The starting design is an antibody Fv set against a largely helical surface of a response regulator transcription factor from Streptomyces kaniharaensis. All structures and binding changes described here are computed predictions, and none has been checked by measurement.

Target sequence: MVTLTSRQQQILRLVAEGHTNAAIGRRLNITEQAAGSAVARLLAKLGARDRANLVHIAHQHRLLTHVECGTHNGYRRHQKRREPACTDCREAERIHSAIRRAQTRRAA

Starting design: VH: QVQLQESGPGLVKPSETLSLTCTVSGGSVNSDESSWIRQPPGKGLEWIGYISAIGFTSYNPSLRSRVTISVDTSKNQFSLKLSSVTAADTAVYYCARLAEDDDNPFGVRVIWGQGTMVTVSS VL: DIQMTQSPSSLSASVGDRVTITCQASQDIGNLLNWYQQKPGKAPKLLIYDASNLQTGVPSRFSGSGSGTDFTFTISSLQPEDIATYYCQQFYNQTWTFGLGTKVDIK

The predicted pose of the binder on its target:
């Protein structure tokens, strides 16, 4: 069973949604080159030849079934639909909030 | 803290198969890509190949016909086999892993084993 | 196959000197290039990743620049502990290629 970090899951989701490296960079507040390097490392980690192959491999290994649930965006989607958040989405929101608080402490 | 340790015979006879194992501790062998690199005495580094987290392999074209890299998840190890060795295959062999840097967003770490000398001799 | 041409093969400099090492890739590799330091009997140590980013814990006198095919590694003020062999390494397209190395000595 392969395991992705939170950031690798973010990159994978954005690639699967069809974002370019420039768009990924804007959304994550990093340079296009940094996004490109991160995508390249994810391709190598999953043995993917290109972005389309990456999405295919991720689907085969069920890495994308948690992109919609178990994410900050998944939590927001439940709120938008005025429904209870699933367990995975609630945990992702706790993790997202903890990471943001830790980043604020390091920046201070 | 992930650590890597190479193991295997230090002496291999010509025409036989060199077989090395890298044991991963402090992390899972399936978390990141795992590489083998070698360095003949007094010479530079030569990449042998890697195995991805899902078992995809990529090999140095000059060695591809003789190389197999594999993973044993039950032992948390990855391995190198190099067939039909000659004296030219005498080198220090390193295992290495490329991982994300936990302390630096979008940073990387490369974790190396200490290296093991393999001599090909009659 | 991506070839990496590293120069010079060796150099000698005085403590405090600025040292520059170059690598040239046989094709455009973007910024997908690392720089390593290796001391005798030790495994290589990553200093610079993605052409220009300083690895955590590496002194600021080390730096890297370039993209595409031409890359430069600089030690701004050479120290005695910087005696080592330095390697560039591309990681474009799921392969690795190391340069032949640059041996750095003190005069």
């Amino acid at each position: 069973m392969v395991t992705l970090t939170s950031r690798q899951q973010q990159i994978l989701r954005l690639v699967a949604e069809g974002h370019t490296n420039a768009a990924i960079g804007r959304r994550l507040n990093i340079t296009e080159q940094a996004a490109g390097s991160a995508v390249a490392r994810l391709l190598a980690k999953l043995g993917a030849r290109d972005r389309a192959n990456l999405v295919h491999i991720a689907h085969q290994h069920r890495l994308l079934t948690h992109v919609e649930c178990g994410t900050h965006n998944g939590y927001r989607r439940h709120q938008k639909r005025r429904e209870p958040a699933c367990t995975d989405c609630r945990e992702a929101e706790r993790i997202h909030s903890a990471i943001r608080r830790a980043q604020t402490r390091r920046a201070a | 803290q992930v650590q890597l340790q190479e193991s295997g015979p230090g002496l291999v006879k010509p025409s036989e198969t060199l077989s090395l194992t890298c044991t991963v501790s402090g992390g899972s062998v399936n978390s990141d890509e795992s590489s083998w690199i070698r360095q003949p005495p007094g010479k530079g580094l030569e990449w042998i190949g890697y195995i991805s987290a899902i078992g995809f392999t990529s090999y140095n074209p000059s060695l591809r016909s003789r190389v197999t890299i594999s993973v044993d998840t039950s032992k948390n190890q990855f391995s190198l086999k190099l067939s039909s060795v000659t004296a030219a295959d005498t080198a220090v062999y390193y295992c290495a892993r490329l991982a994300e840097d936990d302390d630096n967003p979008f940073g990387v770490r490369v974790i190396w084993g200490q290296g093991t000398m393999v001599t090909v001799s009659s | 196959d991506i070839q990496m041409t590293q120069s010079p093969s060796s150099l000698s400099a005085s403590v405090g000197d600025r040292v520059t090492i170059t690598c040239q890739a046989s094709q455009d590799i973007g910024n997908l290039l690392n720089w390593y330091q290796q001391k005798p009997g030790k495994a290589p140590k990553l200093l610079i990743y993605d052409a220009s980013n300083l690895q955590t814990g590496v002194p600021s006198r080390f730096s890297g620049s370039g993209s595409g095919t031409d890359f430069t590694f600089t030690i701004s003020s050479l120290q005695p502990e910087d005696i080592a062999t330095y390697y560039c390494q591309q990681f474009y397209n799921q392969t690795w290629t190391f340069g032949l190395g640059t041996k750095v000595d003190i005069k």

Binder residues are marked HC (heavy chain) or LC (light chain), and unmarked residues belong to the target. Numbering is sequential along each chain.

CDR-H2 lies along target residues A44 to G47. HC Y50 hydrogen bonds to the A44 backbone, HC A53 pairs backbones with K45, HC I54 rests against V2, L46, I57 and H61, and HC F56 covers G47. Nearby, HC D32 forms a salt bridge with K45. In CDR-H3, HC L98 and HC V108 flank R41, while HC E100 hydrogen bonds to T5 and Q8. The light chain meets S37, A40 and R41.

## Mutant 1: HC N30D and HC S52W

Together, these swaps are expected to hurt binding. In the template, the best design so far, HC N30 grazes M1 and V2, and HC S52 sits lightly against A44 to G47. The mutant cannot be placed reliably. Tryptophan may crowd that stretch, but its effect is not separated from the new charge.

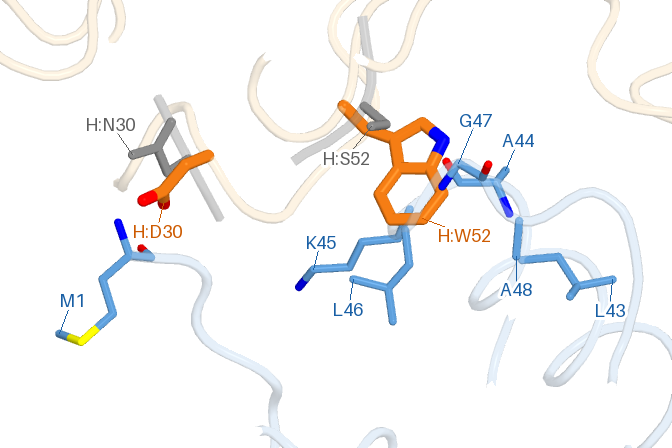
HC S52W and HC N30D overlaid on the earlier pose near M1 and L43 to A48, with old side chains gray, new ones orange and target residues blue. Only one of the repeated predictions is pictured each time, with dashes for its possible hydrogen bonds; the description keeps to bonds found in a majority of the models.

## Mutant 2: HC F106Y and LC D50E

This pair is predicted to diminish binding. HC F106 nestles among R7, L28, I30 and A38, while LC D50 hydrogen bonds to S37 and pairs with R41. Both swaps lengthen a contacting side chain, but with no dependable pose, neither can be singled out.

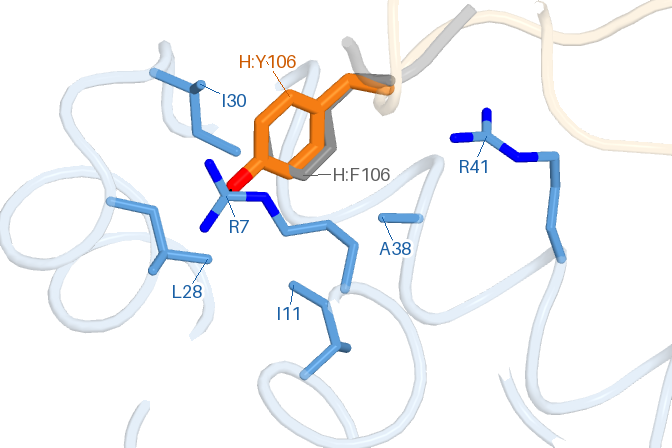
HC F106Y among target R7, L28, I30, A38 and R41.

## Mutant 3: HC S52Y

Tyrosine alone at HC 52 is expected to hurt binding badly. The mutant's placement is uncertain, but serine's position beside A44 to G47 suggests too little room for a ring.

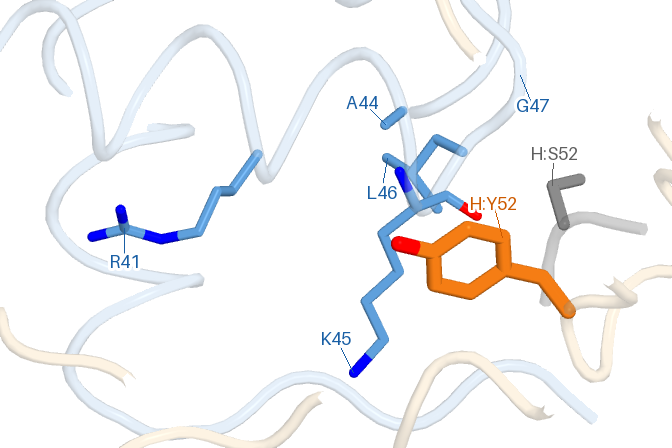
HC S52Y beside target A44 to G47.

## Mutant 4: LC Q94M

Predicted binding is about the same with methionine, so the starting design remains the template. Glutamine's hydrogen bonds to the L43 and A48 backbones give way to packing against G47, A48 and R49, apparently an even trade.

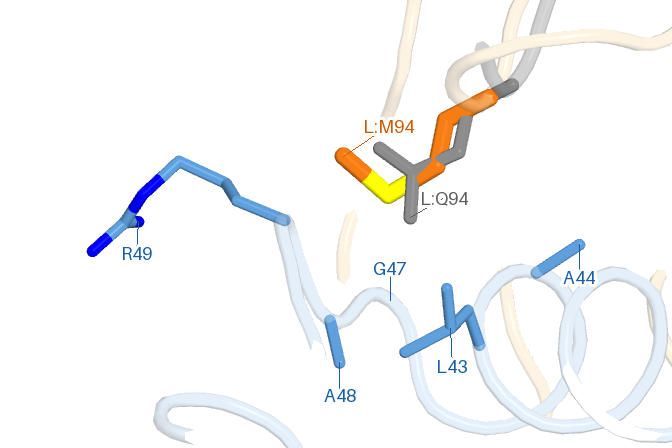
LC Q94M near target L43, G47, A48 and R49.

## Mutant 5: HC S52E and HC F106Y

The combination is predicted to diminish binding sharply, and it yields no trustworthy pose. Glutamate would bring length and charge to serine's place beside A44 to G47, and tyrosine a hydroxyl toward the nonpolar L28 and I30. Either could contribute.

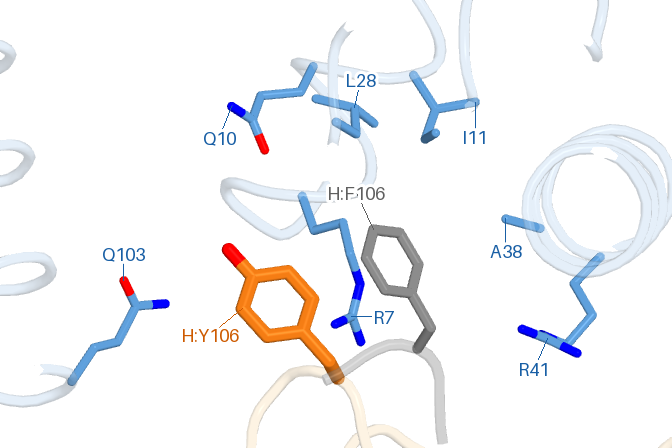
HC F106Y overlaid on the earlier pose near target R7, L28, A38 and R41.

## Mutant 6: HC F56I

Isoleucine at HC 56 is expected to help binding, and this mutant becomes the template. It covers G47 as phenylalanine did. Elsewhere, HC E33 settles against A44 and HC S52 against L46, while hydrogen bonds from HC E100 to T5 and LC Q94 to L43 disappear. The smaller side chain may let its neighbours sit closer.

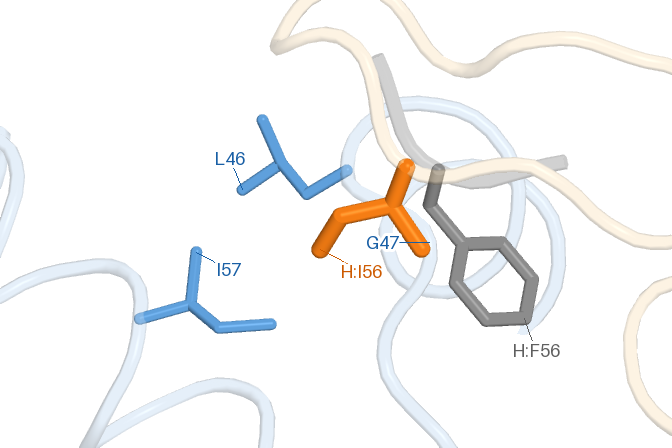
HC F56I with target L46, G47 and I57.

## Mutant 7: HC D32A and HC Y50F

These swaps leave predicted binding essentially unchanged and are not kept. In this template HC D32 only brushes K45, as does alanine. Phenylalanine lacks the hydroxyl that bonds to the A44 backbone, while HC F106 gains contact with A38. Gains and losses may cancel.

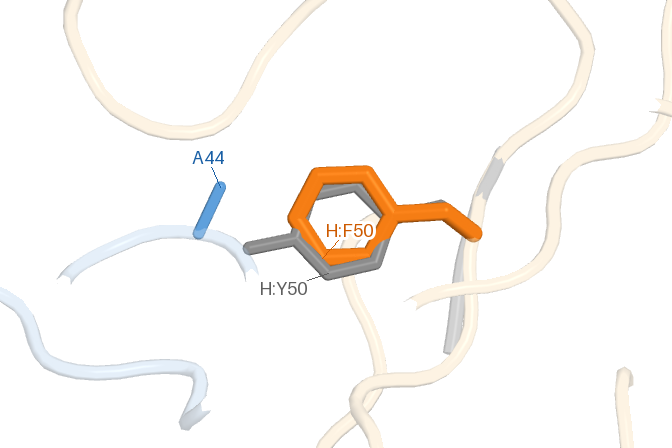
HC Y50F beside target A44, with the old binder overlaid on the new pose.

## Mutant 8: HC A53F

This swap is predicted to diminish binding greatly. Alanine fits against V2 and K45 while its backbone bonds to that of K45. No reliable pose emerges for phenylalanine, whose ring plausibly forces the backbones apart.

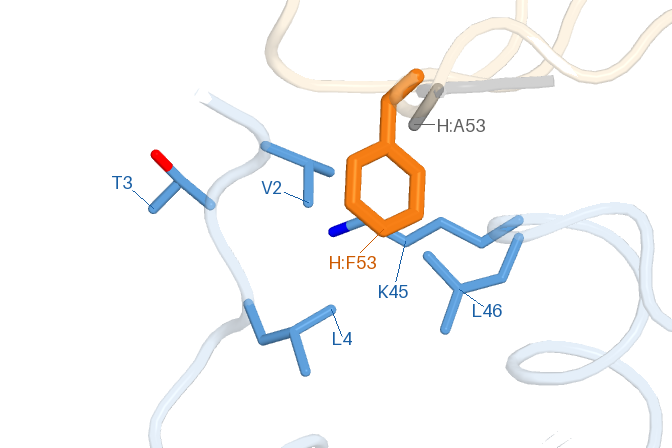
HC A53F overlaid on the earlier pose near target V2, K45 and L46.

## Mutant 9: HC A53D

Aspartate at the same position is also expected to hurt binding severely. Although K45 offers a positive charge nearby, the mutant has no convincing placement. Alanine's niche against V2 and K45 probably tolerates neither extra size nor a buried charge.

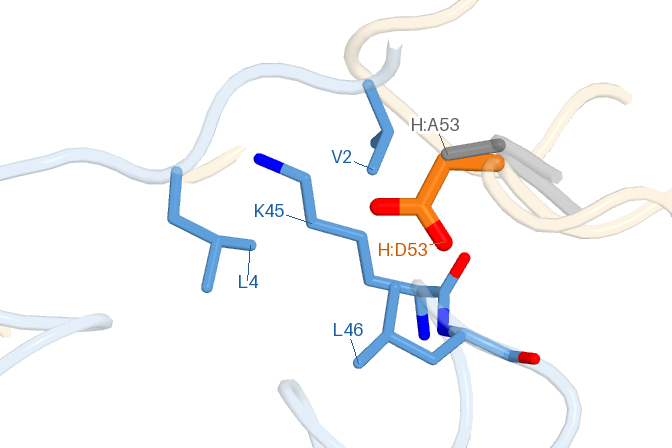
HC A53D overlaid on the earlier pose near target V2, L4, K45 and L46.

## Mutant 10: HC I54V

Trimming HC 54 to valine is predicted to boost binding, and the swap joins HC F56I in the template. Valine keeps the contacts with V2, L46 and H61. HC S52 gains a hydrogen bond to the L46 backbone, HC I56 reaches I57, and HC E100 rests against Q8. Removing one carbon seems to seat the loop better.

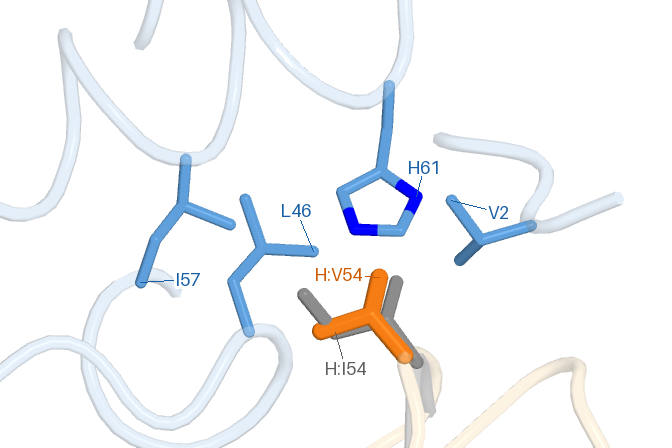
HC I54V among target V2, L46, I57 and H61.

## Mutant 11: HC S52G

Glycine is expected to hurt binding greatly. Serine's hydrogen bond and packing with L46 vanish, leaving only a faint contact with K45. New contacts from HC E100 to T5 and LC Q94 to A48 do not compensate. Smallness alone appears insufficient: the hydroxyl probably matters, and glycine may also loosen the loop.

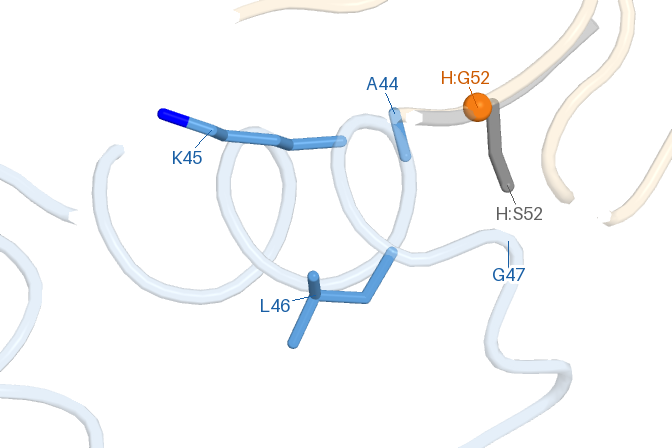
HC S52G beside target A44 to G47.

## Mutant 12: HC V110I and LC G30R

The two swaps together are predicted to boost binding, and both enter the template. HC 110 makes no lasting target contact before or after. Arginine at LC 30 skims N21, G36 and A40, where glycine had no steady contact.

Meanwhile R41 changes partners, forming salt bridges with HC D32 and HC E33 and releasing LC D50 and the HC F106 backbone. HC D32 also closes against K45. This rearrangement may underlie the gain, but it cannot be assigned to either swap.

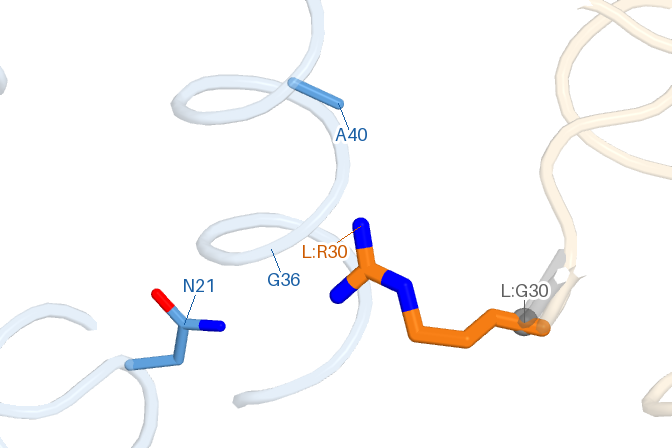
LC G30R near target N21, G36 and A40.

## Mutant 13: HC S52V and HC F106V

Valine at both positions is expected to hurt binding badly, and the pose becomes uncertain. One swap removes the serine hydroxyl beside L46, and the other removes the ring lying against I30. Their separate costs are unknown.

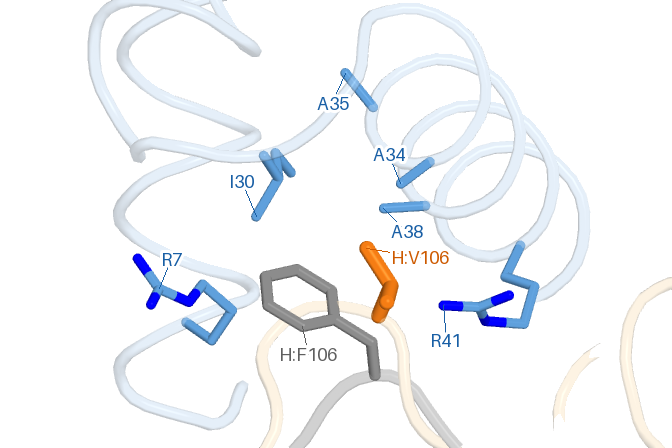
HC F106V near target R7, I30, A38 and R41.

## Mutant 14: HC Y50F

On its own, this swap is predicted to diminish binding. The hydrogen bond to the A44 backbone goes, as do the salt bridges from HC D32 and HC E33 to R41 and the contact of HC E33 with A44. The hydroxyl may support that network. Mutant 7, which tolerated its loss, also carried HC D32A and came from a template without those bridges.

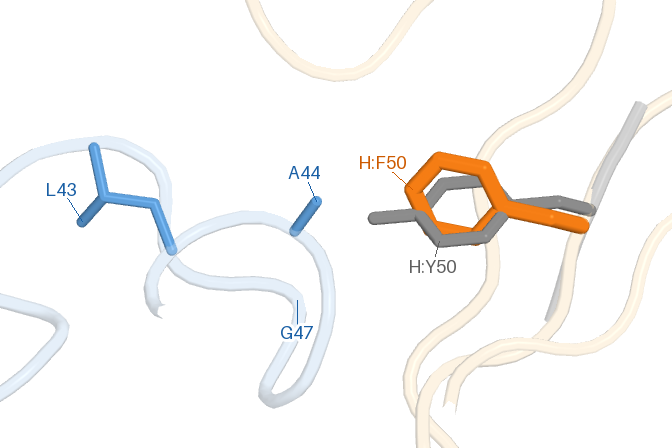
HC Y50F with target L43, A44 and G47.

## Mutant 15: HC A53W

Tryptophan here is expected to hurt binding severely. As with phenylalanine and aspartate, no reliable pose results, which again suggests that the space against V2 and K45 holds little more than a methyl group.

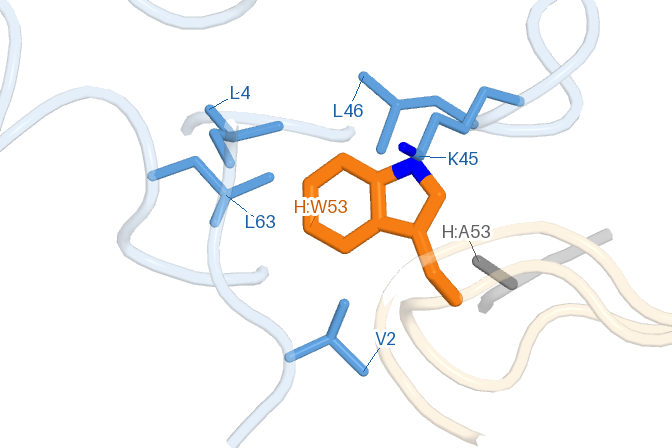
HC A53W among target V2, L4, K45, L46 and L63.

## Mutant 16: HC E100H

Histidine is predicted to diminish binding. In the template, glutamate lies against T5, hydrogen bonds to Q8 and forms salt bridges with R41 and K45. Histidine, lacking the negative charge, holds none of these. R41 also leaves HC D32 and HC E33 for its earlier partners, suggesting that the acidic residues work together.

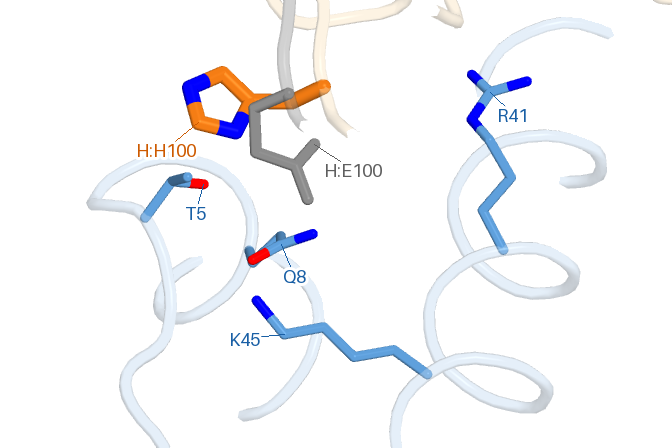
HC E100H with target T5, Q8, R41 and K45.

## Mutant 17: LC D50E

This conservative swap is expected to hurt binding greatly. Aspartate hydrogen bonds to S37, whereas the longer glutamate merely leans on it and reaches R41. R41 regains its bond to the HC F106 backbone but loses HC D32 and HC E33. The new salt bridge apparently competes with a more favorable arrangement.

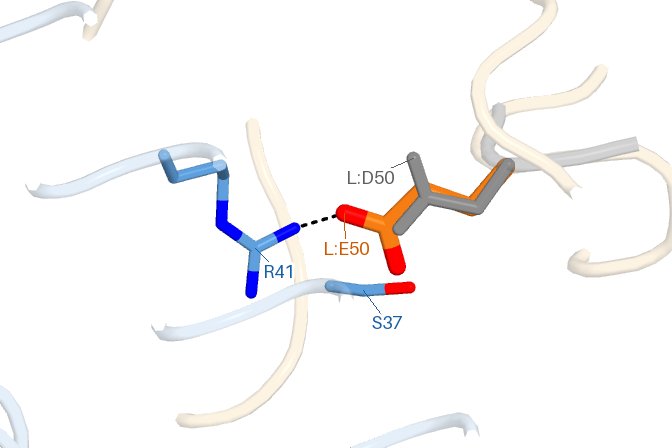
LC D50E beside target S37 and R41.

## The resulting design

The best design is mutant 12, which carries HC I54V, HC F56I, HC V110I and LC G30R. It is predicted to bind far better than the start, and its interface is modelled with confidence.

Final design: VH: QVQLQESGPGLVKPSETLSLTCTVSGGSVNSDESSWIRQPPGKGLEWIGYISAVGITSYNPSLRSRVTISVDTSKNQFSLKLSSVTAADTAVYYCARLAEDDDNPFGVRIIWGQGTMVTVSS VL: DIQMTQSPSSLSASVGDRVTITCQASQDIRNLLNWYQQKPGKAPKLLIYDASNLQTGVPSRFSGSGSGTDFTFTISSLQPEDIATYYCQQFYNQTWTFGLGTKVDIK

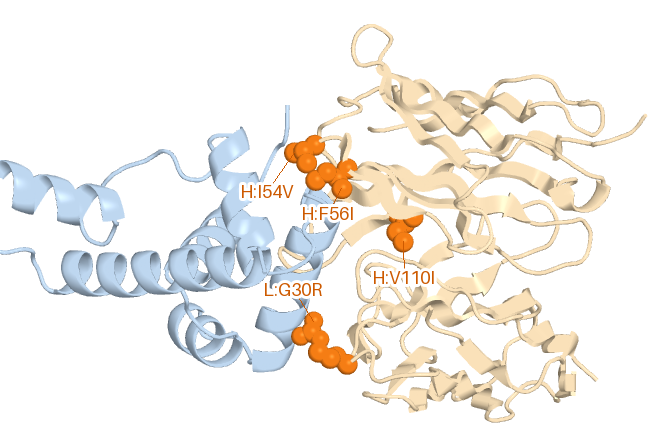
The final complex, with the target pale blue, the binder pale orange and side chains that differ from the start as orange spheres.

The predictions favor a compact CDR-H2 fitted closely along A44 to G47: tyrosine at HC 50 and serine at HC 52 for hydrogen bonds to the target backbone, alanine at HC 53, and modest aliphatic side chains at HC 54 and HC 56. Around R41 and K45 they favor acidic residues at HC 32, HC 33 and HC 100, with a short aspartate at LC 50 holding S37. HC F106 against I30 is retained and HC I110 and LC R30 are adopted, though these positions were only varied in paired swaps.

The changes to avoid, by these predictions, are bulk or negative charge at HC 53, bulk or glycine at HC 52, and swaps that draw R41 away from the heavy chain's acidic residues.